# Substitutions in a minibinder against a bacterial flavodoxin/nitric oxide synthase

Our starting design was a helical minibinder of 76 residues, modelled with its first, third and fourth helices against a bacterial flavodoxin/nitric oxide synthase protein.

The target sequence: MKTLIIYDSVFGNTEKVAKAISKAFAKEVEIAKVSEVKIEQLCGLNLLIVGSPTRAFRPTKELTAFLREIPENSLKKVRIAAFDTRVDVKELNNKLLTNMVKFLGYAAKPIANLLSQKGGKQVIDPEGFIVLGEKGPLKEGEVERVKTWVENIKSKLL

The starting binder: QLTAAEELEAALDELLDFMQPKMPEKVEKFRRRLQEIRNGGYSPDESKELFIAAYGDFADEDEDDVDEQIWEYARQ

A model of the two together, with the target as the first chain:
Amino acid sequence: MKTLIIYDSVFGNTEKVAKAISKAFAKEVEIAKVSEVKIEQLCGLNLLIVGSPTRAFRPTKELTAFLREIPENSLKKVRIAAFDTRVDVKELNNKLLTNMVKFLGYAAKPIANLLSQKGGKQVIDPEGFIVLGEKGPLKEGEVERVKTWVENIKSKLL
Amino acid sequence: QLTAAEELEAALDELLDFMQPKMPEKVEKFRRRLQEIRNGGYSPDESKELFIAAYGDFADEDEDDVDEQIWEYARQ
């Protein structure tokens, strides 16, 4: 099983989640920031995991651009999973932001859609990990949720 | 009863009013695109998808500034 984790991170929270995912896989896993990744690293993968902070209700511009450059059908033998970090906007009691989330969503779903457009097969639904503010920290318990999420991914690969 | 496109448009209008002082030319440009979609005779579902796509272009052009303004709005 060869796994690659690609992430972008602005304040370090998404990086923490990506590193926790890598630790939970332990072996046959590589991790790279989007700024350091090359298209050639996508060759021979069984699993591609991609994550971004949610910024302006979207993945980062740099990550989106990289995903769009992935060649058509190059992921058709690759399983994919997407994650984001997010403030849970509904808990802010802000009607505008709640409505914006209703229509625009968070970053993980657009990531999963882009990967699927390049031929990837979703292994698990996109997942969000909660930060308590724009700059963090991660909500208590989120690292444990990452471990559970990875175990769910592994079970779907069997 | 508002359609999904009308609800999205109303939310965007309020956000853009808040952003106007910081980025007046960018907001004006985006409002013109929303007006073109509004006047294009699209179904409600088509309008919603076109508004979402237009928002994506707007946000990607100045991601840091747009994100900052969203959080400034949330803090008031």
């Amino acid at each position: 099983m060869k796994t690659l984790i690609i992430y972008d991170s602005v304040f370090g929270n998404t990086e923490k989640v990506a590193k926790a995912i890598s630790k939970a896989f332990a072996k046959e896993v590589e991790i790279a920031k989007v700024s350091e990744v090359k298209i050639e690293q996508l060759c021979g993968l069984n699993l591609l995991i991609v994550g971004s902070p949610t910024r302006a209700f979207r993945p980062t511009k740099e990550l989106t651009a990289f995903l769009r450059e992935i060649p058509e059908n190059s992921l058709k033998k690759v399983r994919i999973a997407a994650f984001d970090t997010r403030v849970d906007v509904k808990e802010l009691n802000n009607k505008l932001l709640t409505n914006m989330v209703k229509f625009l969503g968070y970053a993980a779903k657009p990531i999963a859609n882009l990967l699927s457009q390049k031929g990837g097969k979703q292994v698990i639904d996109p997942e969000g990990f909660i930060v308590l503010g724009e700059k963090g920290p991660l909500k208590e318990g989120e690292v444990e949720r990452v471990k559970t999420w990875v175990e769910n991914i592994k079970s779907k690969l069997l | 009863q508002l359609t999904a496109a009308e609800e999205l448009e109303a939310a965007l209008d309020e956000l853009l009013d808040f952003m106007q002082p910081k980025m007046p030319e960018k907001v004006e440009k985006f409002r013109r695109r929303l007006q073109e979609i509004r006047n294009g005779g699209y179904s409600p579902d088509e309008s919603k998808e076109l508004f979402i796509a237009a928002y994506g272009d707007f946000a990607d052009e100045d991601e840091d500034d747009v994100d900052e303004q969203i959080w400034e709005y949330a803090r008031q």

Helix 1 lay along a hydrophobic patch formed by the target's Leu96, Met100 and Phe103. Helix 3 ran from that patch toward the target loop holding Ala56, Phe57 and Arg58. Helix 4 also met that loop and gathered acidic side chains around the target's Arg55.

All structures and binding effects here were computed, and only experiments could confirm them. Each mutant was compared with its parent, the best design up to that point.

## p.Asp67Gln

We begin on helix 4, where Asp67 became glutamine. The aspartate had formed a salt bridge with the target's Arg55 and a hydrogen bond to its Ala56 backbone, while sitting near the like charge of its Glu134.

Predicted affinity fell sharply, and the parent was kept. The mutant could not be placed reliably on the target. Losing the charge pair without compensation may have been too much for this particular parent.

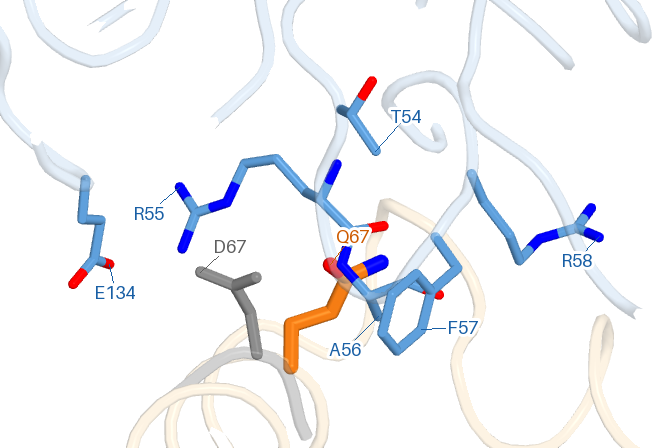
The p.Asp67Gln mutant laid onto the parent's pose, with the old side chain gray, the new one orange, and target residues including Arg55, Ala56 and Glu134 blue. Here and below, any dashes link polar atoms that lie close in one sampled model; the text follows the consensus of the predictions, so the two can differ.

## p.Leu15Met, p.Lys48Arg and p.Tyr55Phe

Here three substitutions came together. On helix 1, Leu15 had touched the target's Leu96. On helix 3, Lys48 had rested on target Phe103, while Tyr55 had hydrogen-bonded to the target's Ala56 backbone and contacted its Arg58, Met100 and Leu104.

The combination was predicted to be very harmful and was dropped. Met15 kept the leucine's contact, and Arg48 added a hydrogen bond to the target's Phe103 backbone. Phe55 still made hydrophobic contacts but had no hydroxyl to offer the loop, and the binder's Glu7 lost its salt bridge to target Lys102. The missing hydroxyl was a plausible cause, though it was not tested alone.

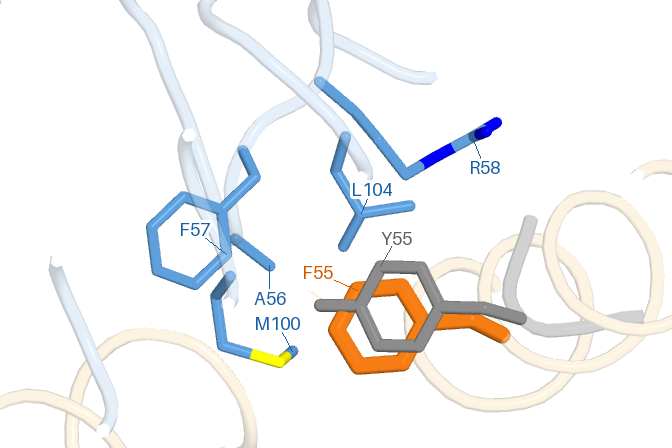
The p.Tyr55Phe substitution beside target Ala56, Phe57, Arg58, Met100 and Leu104.

## p.Leu8Arg and p.Ile70Thr

This pair replaced Leu8 on helix 1, which had leaned on the target's Phe103, and Ile70 on helix 4, which had covered the target's Ala56 and Phe57.

Predicted affinity fell steeply, so neither was retained. No dependable binding pose emerged. Both substitutions put polar groups where the target offered hydrophobic surface, and either could have been responsible.

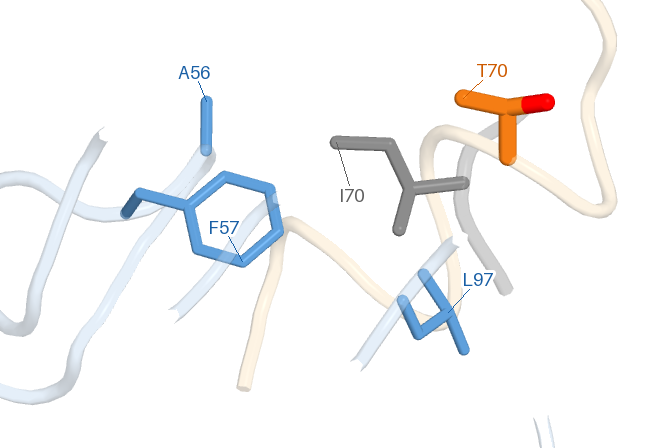
The p.Ile70Thr substitution with target Ala56, Phe57 and Leu97.

## p.Ala11Ser, p.Lys48Arg and p.Asp67Trp

On helix 1, Ala11 had only grazed the target's Leu96, Asn99 and Met100. It changed together with Lys48, the neighbour of target Phe103, and Asp67, the partner of target Arg55 and Ala56.

The set was predicted to be harmless but brought no gain, and the parent stayed. Ser11 hydrogen-bonded to target Asn99, and Arg48 to the target's Phe103 backbone. Trp67 lay against the target's Arg55, Ala56 and Phe57. Together, these contacts may have made up for the aspartate's lost polar bonds.

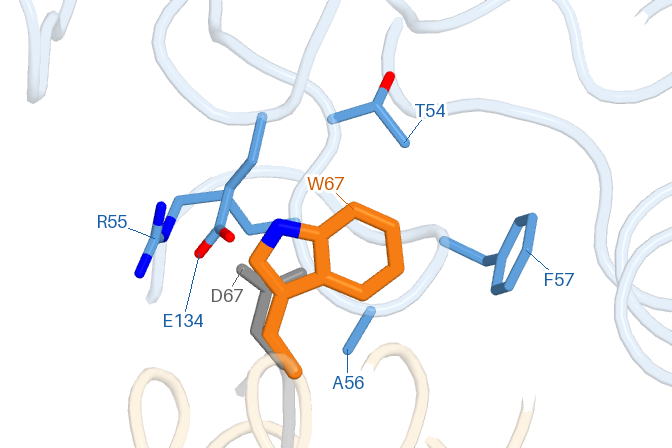
The p.Asp67Trp substitution among target Arg55, Ala56, Phe57 and Glu134.

## p.Trp71Met

Farther along helix 4, methionine replaced Trp71, whose rings had touched the target's Val87, Leu92 and Glu134.

Predicted affinity hardly moved, and the parent was unchanged. Of those partners, Met71 kept only Glu134, which suggested that the tryptophan's extra reach had contributed little.

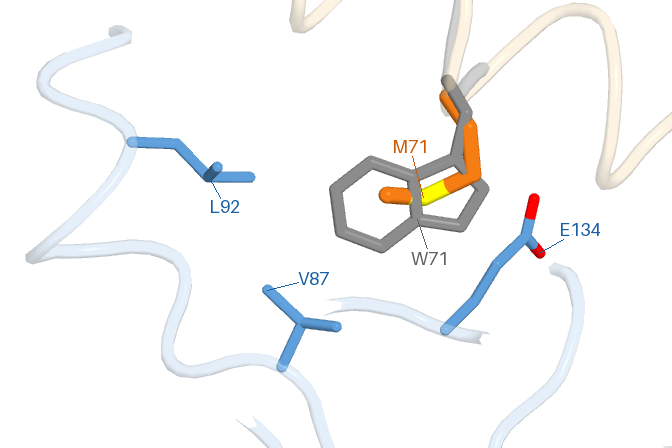
The p.Trp71Met substitution near target Val87, Leu92 and Glu134.

## p.Phe18Leu

Back on helix 1, leucine replaced Phe18, which had made no consistent contact with the target.

Predicted affinity rose, and this mutant became the parent. Leu18 itself only brushed target Leu96, but the binder's Leu15 now reached target Met100. The smaller side chain may have let the helix settle more closely against the hydrophobic patch.

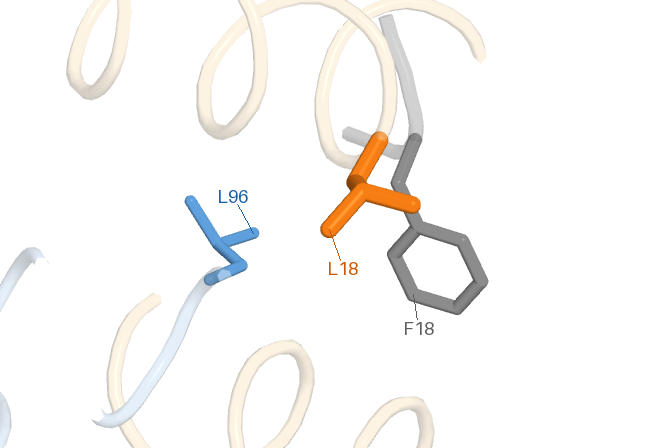
The p.Phe18Leu substitution and target Leu96.

## p.Asp60Glu, p.Asp62Asn and p.Trp71Met

In this parent, Asp60 on helix 3 had paired with the target's Arg58 and touched its Lys61. Asp62, in a binder loop, had no regular partner, and Trp71 still met target Val87, Leu92 and Glu134.

Together the substitutions were predicted to be helpful, and all three were carried forward. Glu60 formed a salt bridge with target Arg68, Asn62 made no lasting contact, and Met71 touched target Glu134. Glutamate's extra carbon probably allowed the new pairing, but the gain could not be assigned to any one substitution.

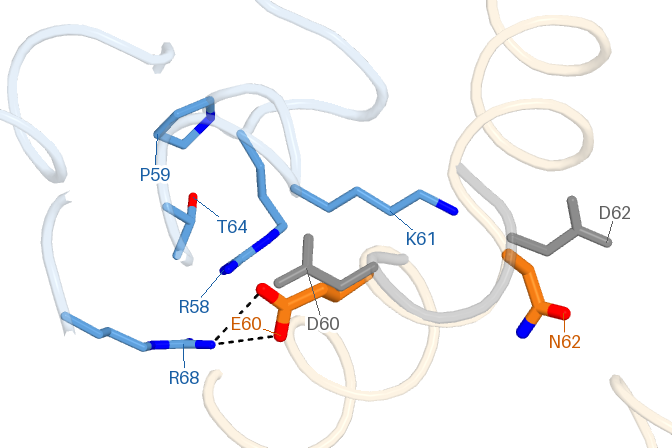
The p.Asp60Glu and p.Asp62Asn substitutions with target Arg58, Lys61, Thr64 and Arg68.

## p.Ala59Phe and p.Asp64Gln

Next came Ala59 on helix 3, which had skimmed the target's Ala56 and Arg58, and Asp64 on helix 4, which had formed a salt bridge with target Arg55.

Predicted affinity stayed about level, and the pair was set aside. Phe59 spread over target Arg55, Ala56 and Arg58, while Gln64 held that same Arg55 through a hydrogen bond. Added packing may have balanced the lost charge pair and the contacts given up by the binder's Glu63 and Val66.

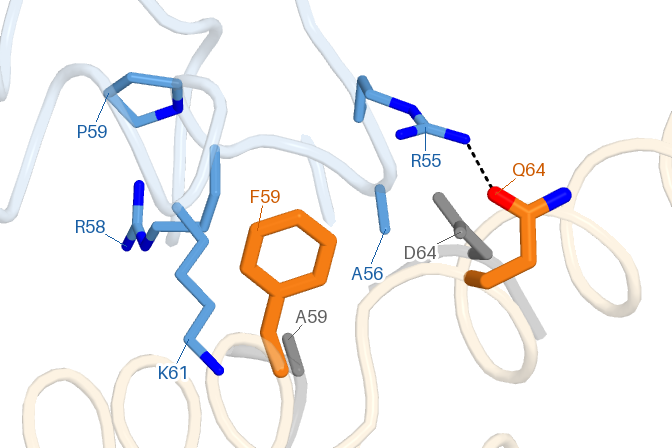
The p.Ala59Phe and p.Asp64Gln substitutions beside target Arg55, Ala56 and Arg58.

## p.Met71Gln

The binder's Met71, which had rested against target Glu134, now became glutamine.

This was predicted to be harmless, though the parent kept methionine. Gln71 touched the same glutamate. With tryptophan, methionine and glutamine all accommodated, the position appeared undemanding.

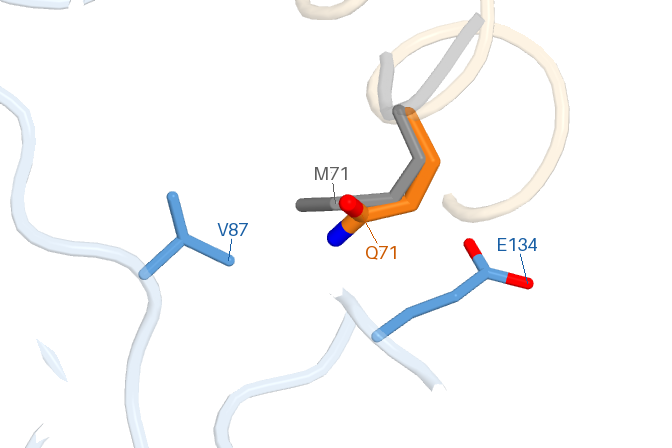
The p.Met71Gln substitution near target Val87 and Glu134.

## p.Ser47Lys

On helix 3, lysine replaced Ser47, a residue with no persistent target contact.

Predicted affinity was essentially unchanged, and serine remained. Lys47 found no partner either, so its charge probably lay too far from the target to matter.

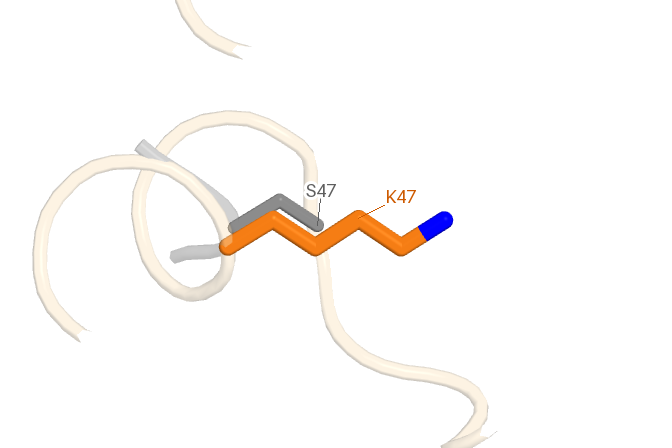
The p.Ser47Lys substitution, with no target residue close enough to draw.

## p.Leu8Ile and p.Glu60Arg

This mutant reshaped Leu8, which had touched target Phe103, and reversed the charge of Glu60, which had paired with target Arg68.

The two were predicted to be harmless together, and the parent stood. Ile8 preserved the hydrophobic contact. Arg60 sat near the like charge of target Arg68 but lay along the target's Lys61 and Thr64. The salt bridge therefore seemed dispensable, at least when a long side chain could pack instead.

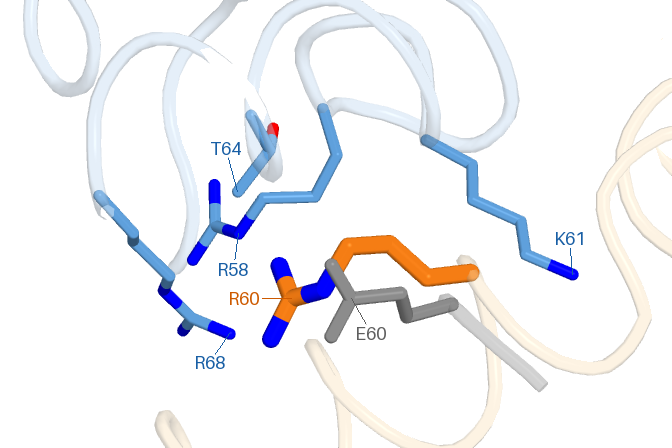
The p.Glu60Arg substitution among target Arg58, Lys61, Thr64 and Arg68.

## p.Tyr55Pro and p.Glu60Asp

Both of these substitutions lay on helix 3. Tyr55 had hydrogen-bonded to the target's Ala56 backbone and touched its Leu104, while Glu60 had engaged target Arg68.

Predicted affinity fell a long way, and the mutant was discarded. Its position on the target was uncertain. Since aspartate had served at position 60 in earlier parents, proline was the likelier cause: it removed the tyrosine's ring and hydroxyl and could have distorted the helix.

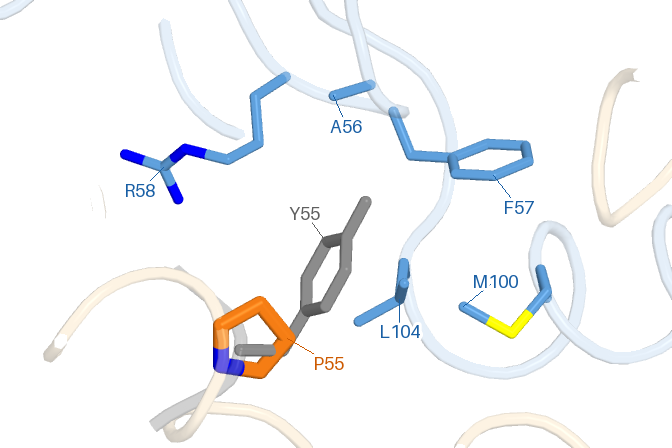
The p.Tyr55Pro substitution laid onto the parent's pose, near target Ala56, Phe57 and Leu104.

## p.Pro44Asp

Early in helix 3, aspartate replaced Pro44, which had no sustained contact with the target.

The substitution was predicted to be harmless and was not taken forward. Asp44 also stayed clear of the interface, which probably explained the lack of effect.

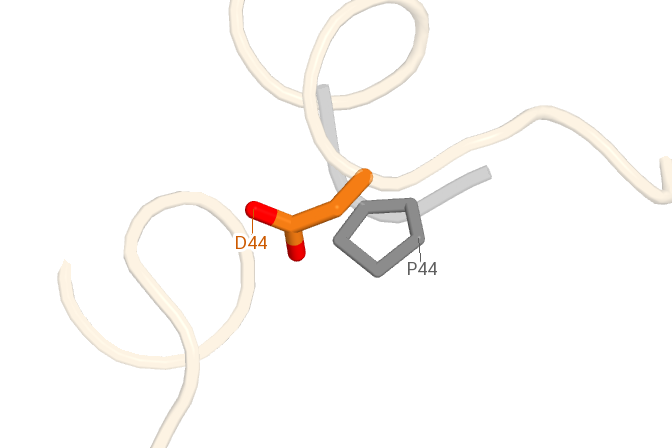
The p.Pro44Asp substitution, with no target residue within drawing distance.

## p.Asp67Gln in a later parent

Now we meet our first substitution again, in a parent that had since changed at positions 18, 60, 62 and 71. Asp67 still bridged to the target's Arg55, bonded to its Ala56 backbone and sat near its Glu134.

This time predicted affinity held steady, and the parent was retained. Gln67 lost the salt bridge but kept the backbone bond and added a hydrogen bond to target Glu134. Relief from repulsion may have offset the loss. The contacts did not explain why the two parents responded so differently.

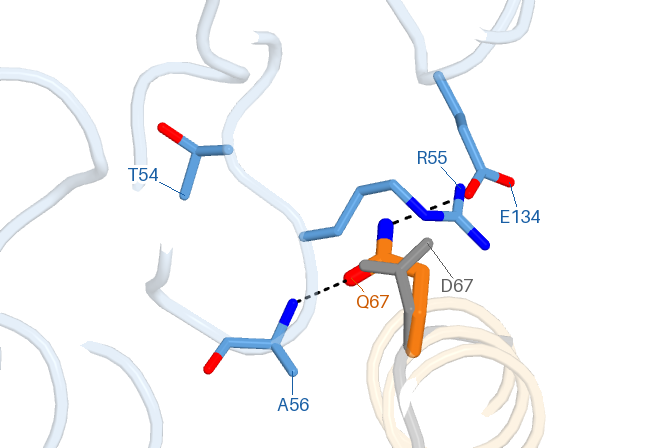
The p.Asp67Gln substitution with target Thr54, Arg55, Ala56 and Glu134.

## p.Ala59Ser

Here a hydroxyl was added to Ala59 on helix 3, where the methyl group had lightly touched target Ala56 and Arg58.

The substitution was predicted to be strongly harmful, so alanine stayed. There was no trustworthy pose to inspect. Because phenylalanine had been tolerated here alongside p.Asp64Gln, size seemed an unlikely explanation. Serine's polarity or its weaker preference for helices fitted better.

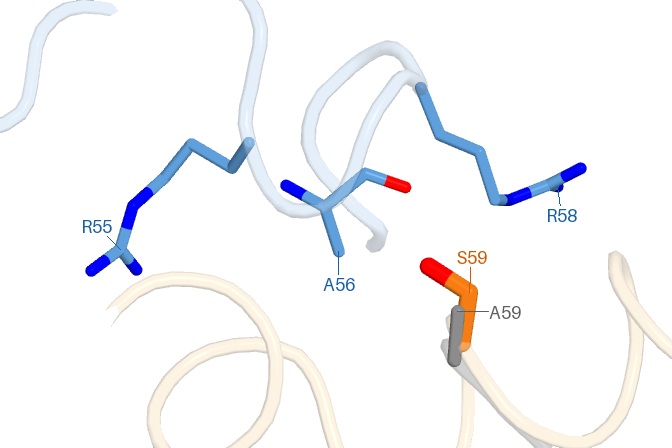
The p.Ala59Ser mutant laid onto the parent's pose, beside target Arg55, Ala56 and Arg58.

## p.Glu60Pro

One residue along, proline replaced Glu60, the salt-bridge partner of target Arg68.

Predicted affinity fell heavily, and the parent kept glutamate. The modelling gave no convincing arrangement of the complex. Aspartate, glutamate and arginine had all been accommodated here, so the likely trouble was the backbone: proline lacks the amide hydrogen used in helical hydrogen bonds.

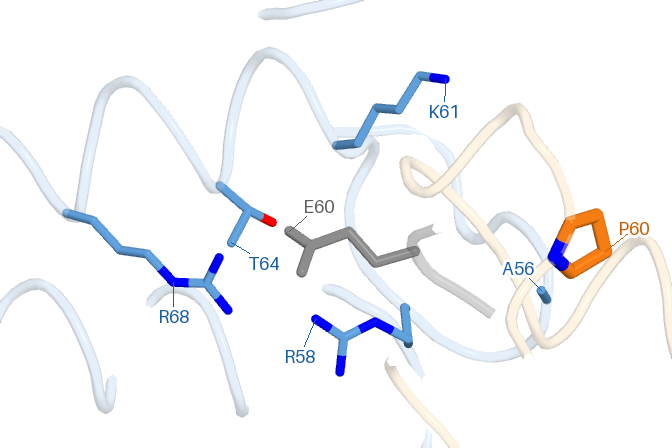
The p.Glu60Pro mutant laid onto the parent's pose, with target Arg58, Lys61 and Arg68.

## p.Glu14Pro

On helix 1, proline took the place of Glu14, which had lain against target Leu96.

This was predicted to be harmful and was left behind. Pro14 still touched that leucine, but distant contacts shifted, and the binder's Tyr73 lost a hydrogen bond to target Asn94. Strain in helix 1 may have altered how the whole binder sat.

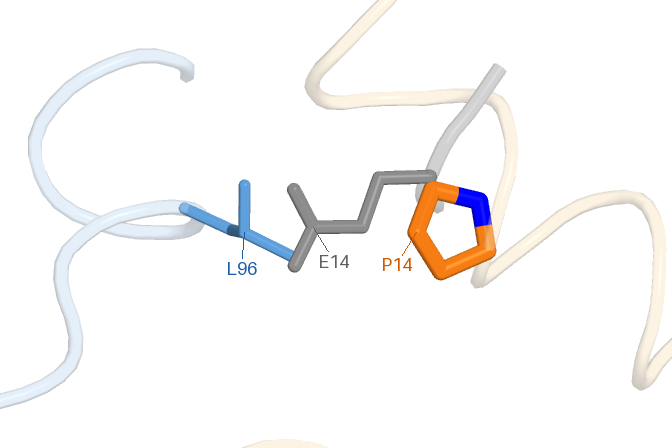
The p.Glu14Pro substitution beside target Leu96.

## p.Leu15Phe and p.Tyr73Leu

Leu15 on helix 1 had contacted target Met100. Tyr73 on helix 4 had hydrogen-bonded to the target's Asn94 and nestled against that residue and its neighbours Leu96 and Leu97.

With both replaced, predicted affinity rose, and the mutant became the parent. Phe15 spanned target Leu96 and Met100. Leu73 kept contact with both target leucines and made a backbone hydrogen bond with Asn94. Elsewhere, the binder's Ala4 and Lys48 gained contact with target Phe103, and its Ile70 with target Leu97. A closer fit across the hydrophobic patch seemed likely, though neither substitution was tested alone.

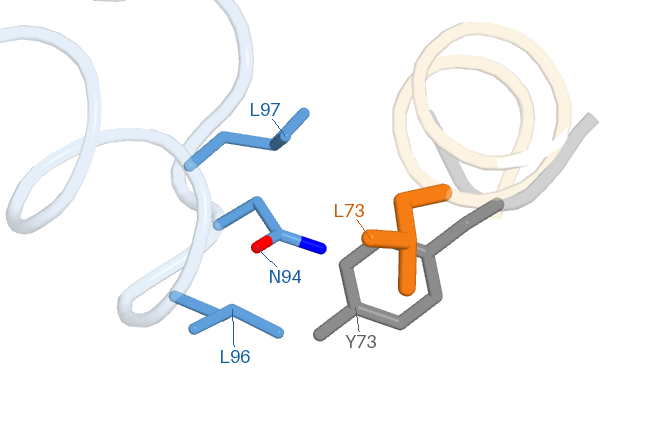
The p.Tyr73Leu substitution with target Asn94, Leu96 and Leu97.

## The resulting design and the target's preferences

That last mutant was the best overall, with a confidently modelled interface and a predicted affinity far above the starting design's. It carried p.Leu15Phe, p.Phe18Leu, p.Asp60Glu, p.Asp62Asn, p.Trp71Met and p.Tyr73Leu.

Its sequence: QLTAAEELEAALDEFLDLMQPKMPEKVEKFRRRLQEIRNGGYSPDESKELFIAAYGDFAEENEDDVDEQIMELARQ

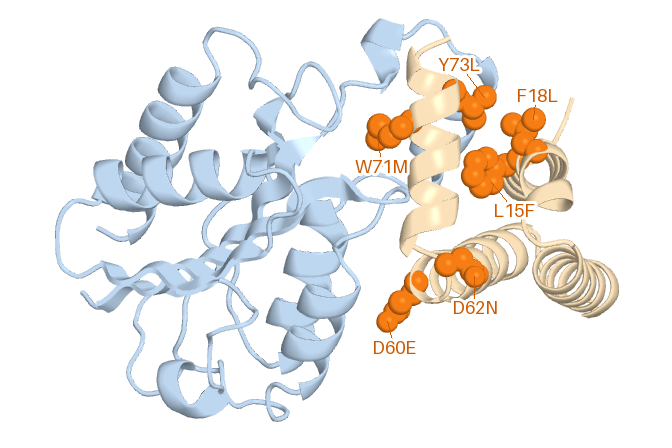
The final complex, with the target pale blue, the binder pale orange, and side chains that differ from the start as orange spheres.

So what did this target want? First, the predictions favored hydrophobic cover for its Leu96, Leu97, Met100, Phe103 and Leu104. The binder supplied that with leucine or isoleucine at position 8, with Ile52 and Ile70, and with Phe15 and Leu73 as a pair. At the edge of the patch, leucine was preferred to phenylalanine at binder position 18.

Second, they favored hydrogen bonds to the target's Ala56 backbone, made by the binder's Tyr55 and Asp67, and acidic groups at binder positions 63, 64 and 67 around target Arg55. Glutamine could replace Asp67 in only one of two parents. The binder's Glu60 finally paired with target Arg58 and Arg68, although an acid did not appear essential there. Binder positions 44, 47 and 71 tolerated the substitutions tried.

Finally, the predictions argued against proline at the binder's helical positions 14, 55 and 60, and against serine at 59. Less certainly, since these came with other substitutions, they disfavored removing the hydroxyl of Tyr55 or putting polar side chains at 8 and 70.